# Mutational analysis of a minibinder against an archaeal GIY-YIG domain-containing protein

The target was a GIY-YIG domain-containing protein from Archaea.

Target sequence: MSVRKGTYVLFVTLGSDRNITVGARGPHLFKAGTYCYVGSAMAGLDQRLARHLAHEKTLKWHIDYLTTVCDSSEAWISYPEPIPECELADRVGALGGIPEMEHFGCSDCRCLTHLFRVDAGTKTDLVSELHLARYRSP

Starting binder sequence: SLLEQMAIMEIIVGPMADKLQKIIKKTTDPKEKKRLAVFLHEMLKLIPGFDGIDSLPEEIREAINQ

Predicted complex (target, then binder):
Amino acid sequence: MSVRKGTYVLFVTLGSDRNITVGARGPHLFKAGTYCYVGSAMAGLDQRLARHLAHEKTLKWHIDYLTTVCDSSEAWISYPEPIPECELADRVGALGGIPEMEHFGCSDCRCLTHLFRVDAGTKTDLVSELHLARYRSP
Amino acid sequence: SLLEQMAIMEIIVGPMADKLQKIIKKTTDPKEKKRLAVFLHEMLKLIPGFDGIDSLPEEIREAINQ
């Protein structure tokens, strides 16, 4: 069984305003709404996304601080010919994603951020224009 | 290949790091807590895309830096 490798976006929905302390960054007010997180799973989409979609987990990544308190989350993948992670982040911004927190999830690249706030229209545009497929757990 | 080795590292190291983090939180001896927290940090650096020490909970970061 071959491991699926690719890039992805994770949509995370907060049903109310939440004051969340992301690691060492101090408290940040996240307004109610949907956020788009850009990531890469070149080690394997299924393992990485199963962890991201779990509500209970230890805190290791920036995104964990949101997914452990969010109301819902879902993932969409760029596979089998993935858009590179930094390009994917650039395209999320270009399609209307609003940067939420600088340097979120991008310690290994030069992107401003991999976390964006999106409305329903932007989410629809993202998945259509970038040809993303809805991720389903095996 | 390097990519296959990185995938194996995440599959093996990730769950071990989860268990180690829980152990650290239950550890009361400061010397042992620091030793385990430093080891956790070294393990996480092996996982592709690790966000760095700043993404770890305050209790873990304080143990590393004591």

All structures and binding changes described here were predicted computationally, and none was confirmed by measurement.

## Candidate 1

Mutating the binder from I to G at position 11 and from L to V at position 56 was predicted to weaken binding. In the starting design, I11 in helix 1 rested against target Q47, while loop residue L56 only grazed target G23, L59, K60 and Y65. The candidate could not be placed reliably on the target. Glycine removes the packing side chain and tends to destabilize helices, which may explain the decline, although the two mutations were not separated. The starting design remained the current lead.

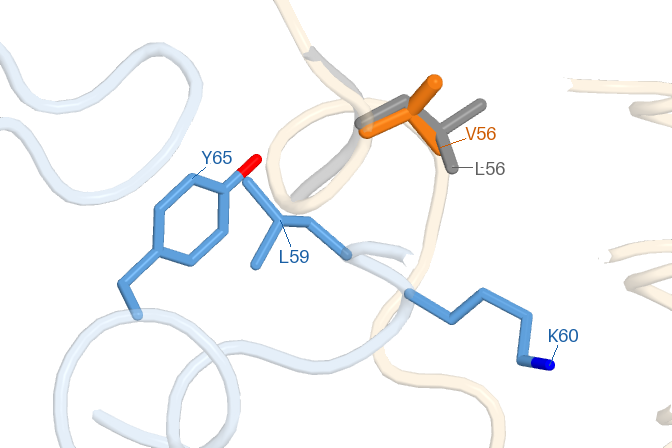
L to V at binder position 56, with the old side chain in gray, the new one in orange and target L59, K60 and Y65 in blue. The close-ups each come from a single predicted structure, whose polar contacts are dashed; the text follows the consensus of the predictions, so the two can differ.

## Candidate 2

M to E at position 6: predicted binding held steady versus the current lead. Binder M6, in helix 1, made only marginal contact with target A43, and the glutamate found no lasting partner. There was apparently little to lose at this position, and the mutation was not retained.

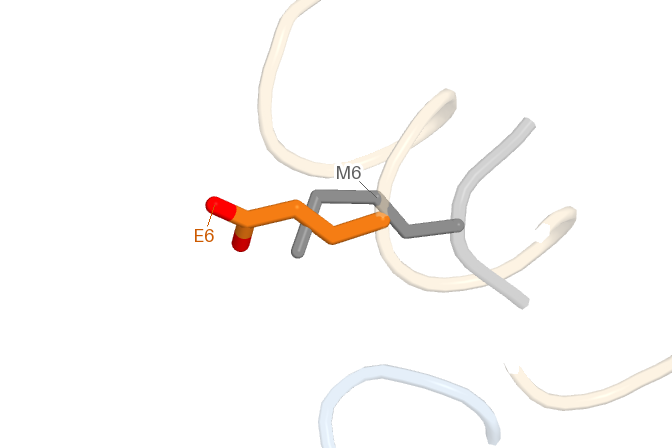
M to E at binder position 6, with no target residue near enough to be drawn.

## Candidate 3

If S to Q at position 55 were tested, it would be expected to come out far behind the current lead. Binder S55, in the loop, lay against target W61 and H62, hydrogen-bonded to the backbone of target K60, and bonded through its own backbone to target Y65. With glutamine, no dependable binding geometry emerged. Glutamine can also form hydrogen bonds, so its greater length was the likely difficulty in a site fitted closely around serine. S55 was kept.

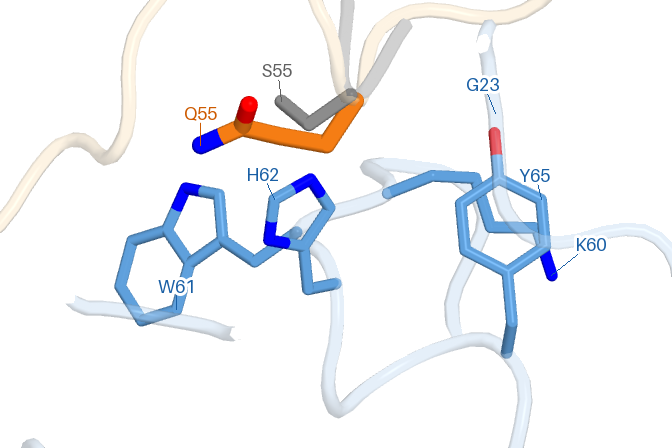
S to Q at binder position 55, with target G23, K60, W61, H62 and Y65.

## Candidate 4

The combination of I to K at position 11 and S to R at position 55 was predicted to weaken binding greatly. It put long, positively charged side chains where binder I11 had met target Q47 and binder S55 had engaged target K60, W61 and H62. The modelled complex was too uncertain to assign new contacts. Arginine plausibly crowded the serine site, though the lysine may also have contributed. Neither mutation was carried forward.

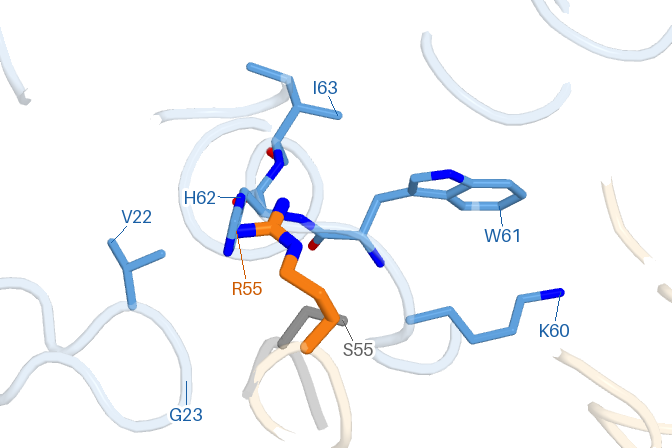
S to R at binder position 55, overlaid on the earlier design's pose, with target V22, G23, K60, W61, H62 and I63.

## Candidate 5

G to L at position 14: predicted binding improved over the current lead. Binder G14, in helix 1, had offered only a backbone hydrogen bond to target K60, whereas leucine packed against both K60 and W61. Elsewhere, binder E10 gained contact with target Q47, and binder Q21 gained packing and a hydrogen bond with target K60.

Leucine probably suited the nonpolar surface formed by the lysine's hydrocarbon stem and the tryptophan ring, and it also favors a helix more than glycine does. This candidate became the current lead.

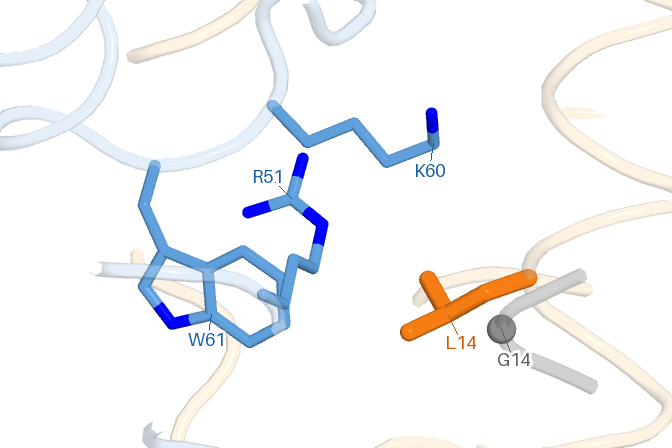
G to L at binder position 14, with target R51, K60 and W61.

## Candidate 6

If M to E at position 6 and P to K at position 15 were tested together, they would be expected to come out far ahead of the current lead. Direct contacts at these helix 1 positions did not explain the gain: E6 only brushed target M42 and A43, and neither residue at position 15 engaged the target consistently. However, binder E10 gained packing with target A43 and a hydrogen bond to target Q47, and binder F50 came to rest on target K60.

Proline disrupts helical hydrogen bonding, so its removal may have let helix 1 seat better. The neutral result of candidate 2 was consistent with this reading, but it came from an earlier background, and the position 15 mutation was never examined alone. Both mutations joined L14 in the current lead.

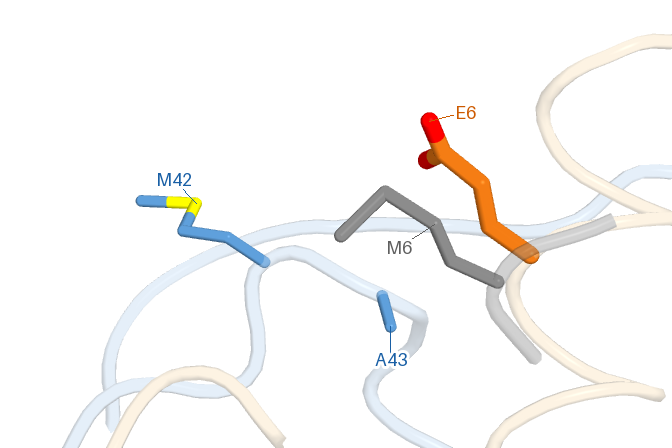
M to E at binder position 6, with target M42 and A43.

## Candidate 7

Introducing G to Y at position 52 with S to L at position 55 was predicted to weaken binding severely. In the binder loop, G52 had lain at the edge of contact with target S107, and S55 had hydrogen-bonded to the backbone of target K60. No trustworthy docked arrangement was obtained. Leucine is larger than serine and lacks its hydroxyl, and tyrosine may have added crowding or restricted the loop, but their shares could not be distinguished. Both were discarded.

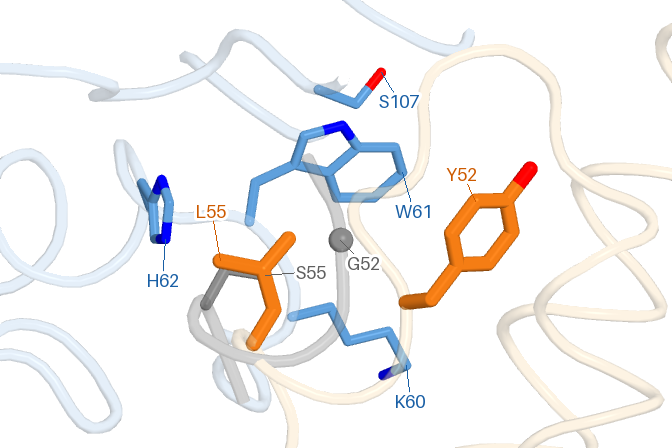
S to L at binder position 55 and G to Y at position 52, with target K60, W61, H62 and S107.

## Candidate 8

D to S at position 18 and S to H at position 55: predicted binding deteriorated sharply versus the current lead. Binder D18, in helix 1, had formed a hydrogen bond with target T58 and a salt bridge with target K60. The candidate's placement was unreliable, so its contacts were unknown. Serine cannot supply that salt bridge, and a histidine ring probably fitted poorly in the space S55 had occupied. Either could have contributed, and the current lead was unchanged.

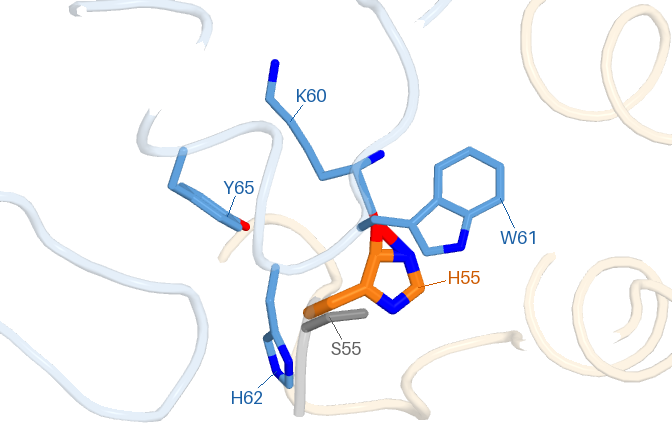
S to H at binder position 55, with target K60, W61, H62 and Y65.

## Candidate 9

V to R at position 38 was predicted to have essentially no effect on binding. Neither side chain at this helix 2 position made persistent contact with the target, although binder E10 lost its packing against target A43. The position seemed to lie outside the interface, which would explain its tolerance of a large change in size and charge. The mutation was not adopted.

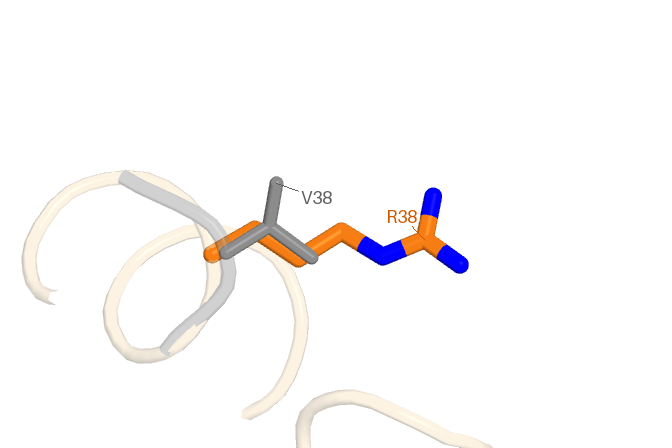
V to R at binder position 38, with no target residue close enough to appear.

## Candidate 10

If L to Y at position 3 and S to E at position 55 were tested, the pair would be expected to fall far behind the current lead. In helix 1, L3 had packed against target V3 and K5; tyrosine kept only K5, adding a hydrogen bond to it. E55 touched target H62 but lacked the serine's contacts with K60, W61 and Y65. Binder D51 also lost its packing against target W61 and its bond to the H62 backbone, and binder F50 left target K60.

A new contact between binder K22 and target T58 evidently did not compensate. The losses suggested that glutamate had unsettled the loop, though a cost from tyrosine could not be excluded. Neither mutation was kept.

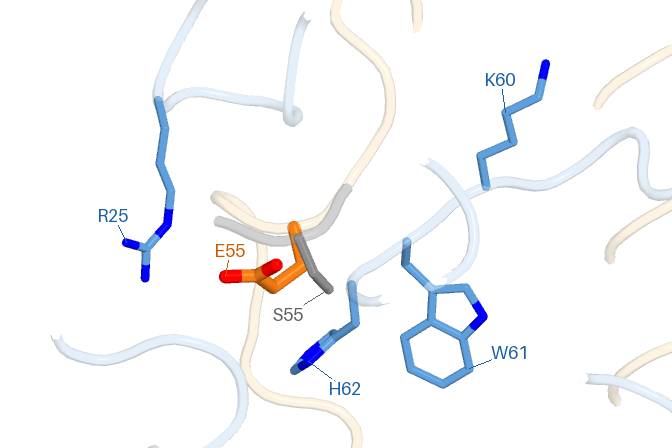
S to E at binder position 55, with target R25, K60, W61 and H62.

## Candidate 11

I to F at position 47: computed binding deteriorated greatly versus the current lead. Binder I47, in the loop, had packed against target W61, whereas phenylalanine merely skimmed target R48. The backbone hydrogen bond from binder P48 to target R48 disappeared, as did the contacts of binder L14 and F50 with target K60, while binder L3 gained contact with target A43. Both side chains are hydrophobic, so shape was probably decisive, with the rigid ring unable to replace the smaller, branched isoleucine. I47 was retained.

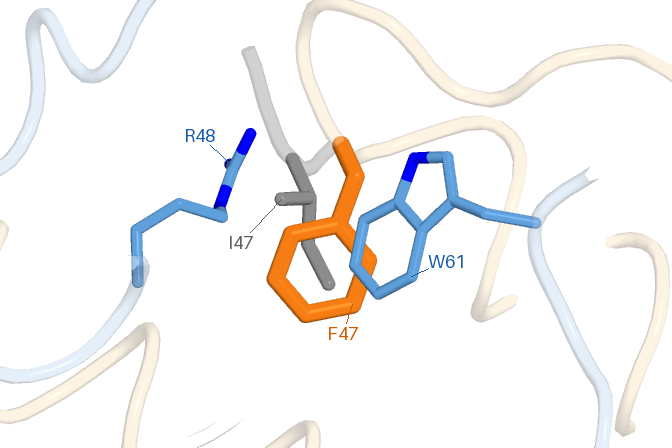
I to F at binder position 47, with target R48 and W61.

## Candidate 12

If A to G at position 17 were tested, it would be expected to come out about level with the current lead. Removing this helix 1 methyl group reduced packing against target K60 to a glancing contact. Binder Q21 and F50 also lost packing with K60, and binder L3 with target K5. In exchange, binder D18 and Q21 settled against target T58, and binder R61 hydrogen-bonded to the backbone of target G23. These shifts may have offset one another, and the current lead stood.

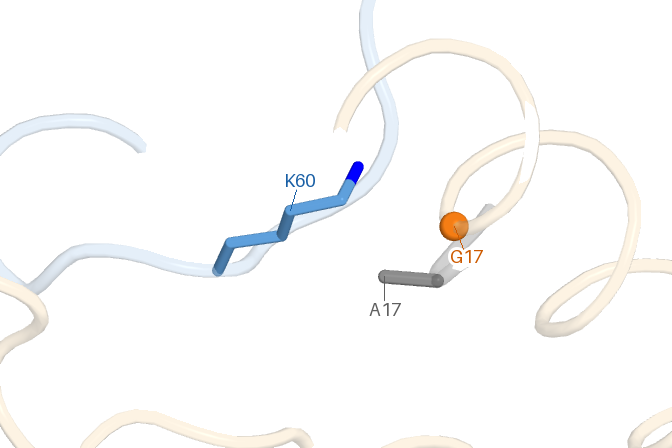
A to G at binder position 17, with target K60.

## Candidate 13

D to H at position 54 had no appreciable effect on predicted binding. Binder D54, in the loop, had contacted target R25 and hydrogen-bonded to target H62; histidine instead leaned on target A24. Both formed the same backbone-to-backbone hydrogen bond with A24, which may explain the tolerance. Binder L56 lost its own backbone bond to A24, while binder R61 gained a bond to the backbone of target G23. The mutation was not carried forward.

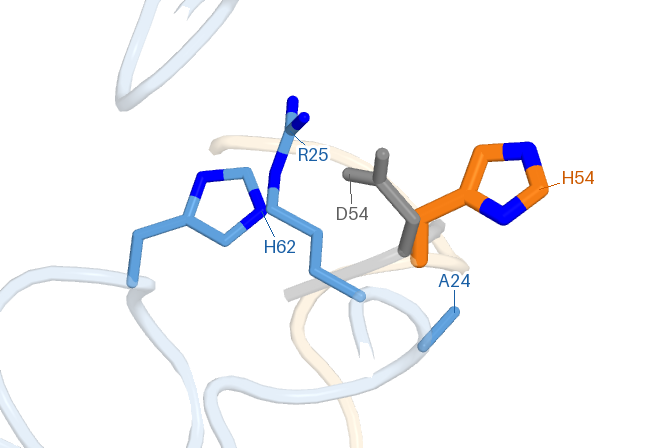
D to H at binder position 54, with target A24, R25 and H62.

## Candidate 14

E to D at position 6: modelled binding held steady versus the current lead. Where binder E6 had scarcely reached target M42 and A43, aspartate packed against A43 and formed a salt bridge with target K5. Exposed salt bridges often yield little because water competes for both charges, which may have been the case here. E6 stayed in place.

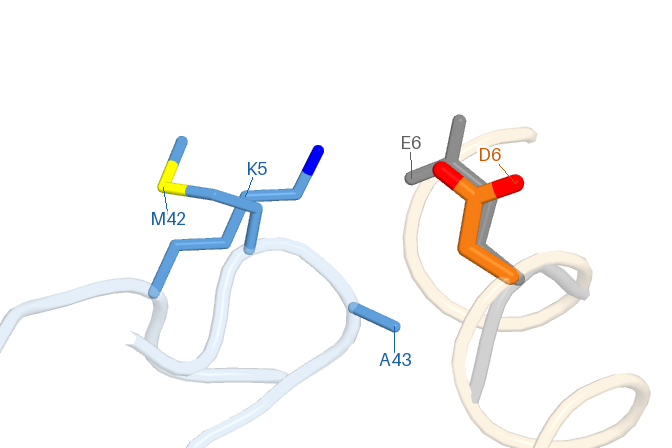
E to D at binder position 6, with target K5, M42 and A43.

## Candidate 15

If E to T at position 6 were tested, it would be expected to finish roughly level with the current lead. Threonine made fuller contact with target A43 than glutamate had, but binder E10 lost its packing there, and binder E4 gained contact with target M1. Together with the other single mutations at position 6, this suggested that neither a negative charge nor a particular length was required. The current lead was kept.

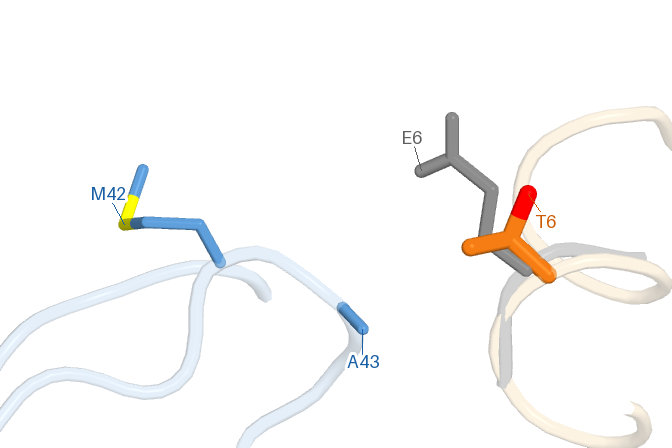
E to T at binder position 6, with target M42 and A43.

## Candidate 16

E to D at position 10 was predicted to weaken binding. Binder E10, in helix 1, had packed against target A43 and Q47, hydrogen-bonded to Q47 and formed a salt bridge with target R48. Aspartate preserved the A43 and R48 interactions but lost both with Q47. Binder E4 gained contacts with target M1, while binder F50, D54 and L56 lost contacts with target K60, R25 and A24, respectively. Because the charge was conserved, the shorter reach was the likely cause. The mutation was not retained.

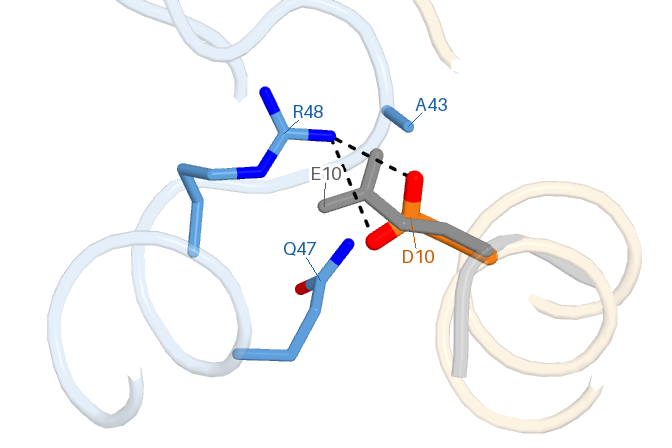
E to D at binder position 10, with target A43, Q47 and R48.

## Final design

The best design overall was candidate 6, which carried M to E at position 6, G to L at position 14 and P to K at position 15. It was predicted to bind far better than the starting design, and its interface was modelled with confidence.

Final binder sequence: SLLEQEAIMEIIVLKMADKLQKIIKKTTDPKEKKRLAVFLHEMLKLIPGFDGIDSLPEEIREAINQ

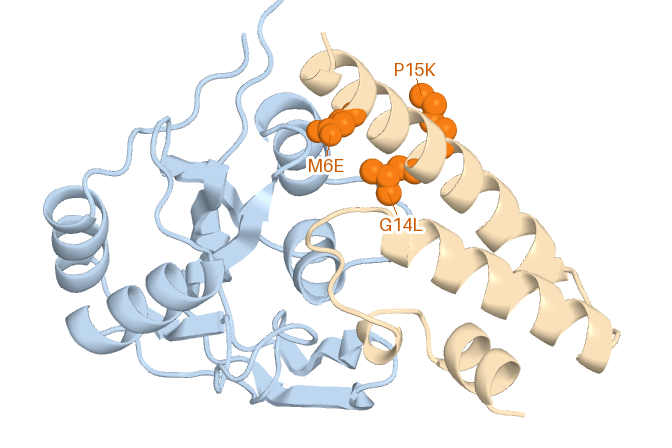
The whole final complex, with the target in pale blue, the binder in pale orange and side chains that differ from the start as orange spheres.

## What the predictions favored in a binder

The modelled interface centered on target K60, W61 and H62, engaged by the binder's helix 1 and loop. Along the helix, the predictions favored a nonpolar leucine at position 14 against K60 and W61, and a glutamate at position 10, long enough to reach both target Q47 and R48. Binder I11 packed against Q47, and the polar D18 and Q21 held target T58 and K60, although their individual contributions were not isolated. Avoiding proline at position 15 was probably helpful as well.

In the binder loop, the predictions favored a branched aliphatic residue at position 47 against target W61 and a small, hydrogen-bonding serine at position 55. Binder D51 added hydrogen bonds to target Y37 and H62, and the loop backbone bonded to target A24, R48 and W61.

The main changes to avoid were phenylalanine at position 47, a shorter acid at position 10 and a larger residue at position 55, where every candidate carrying a replacement had far weaker predicted binding. Positions 6, 17, 38 and 54 tolerated the single mutations tried, but none of those brought a predicted gain.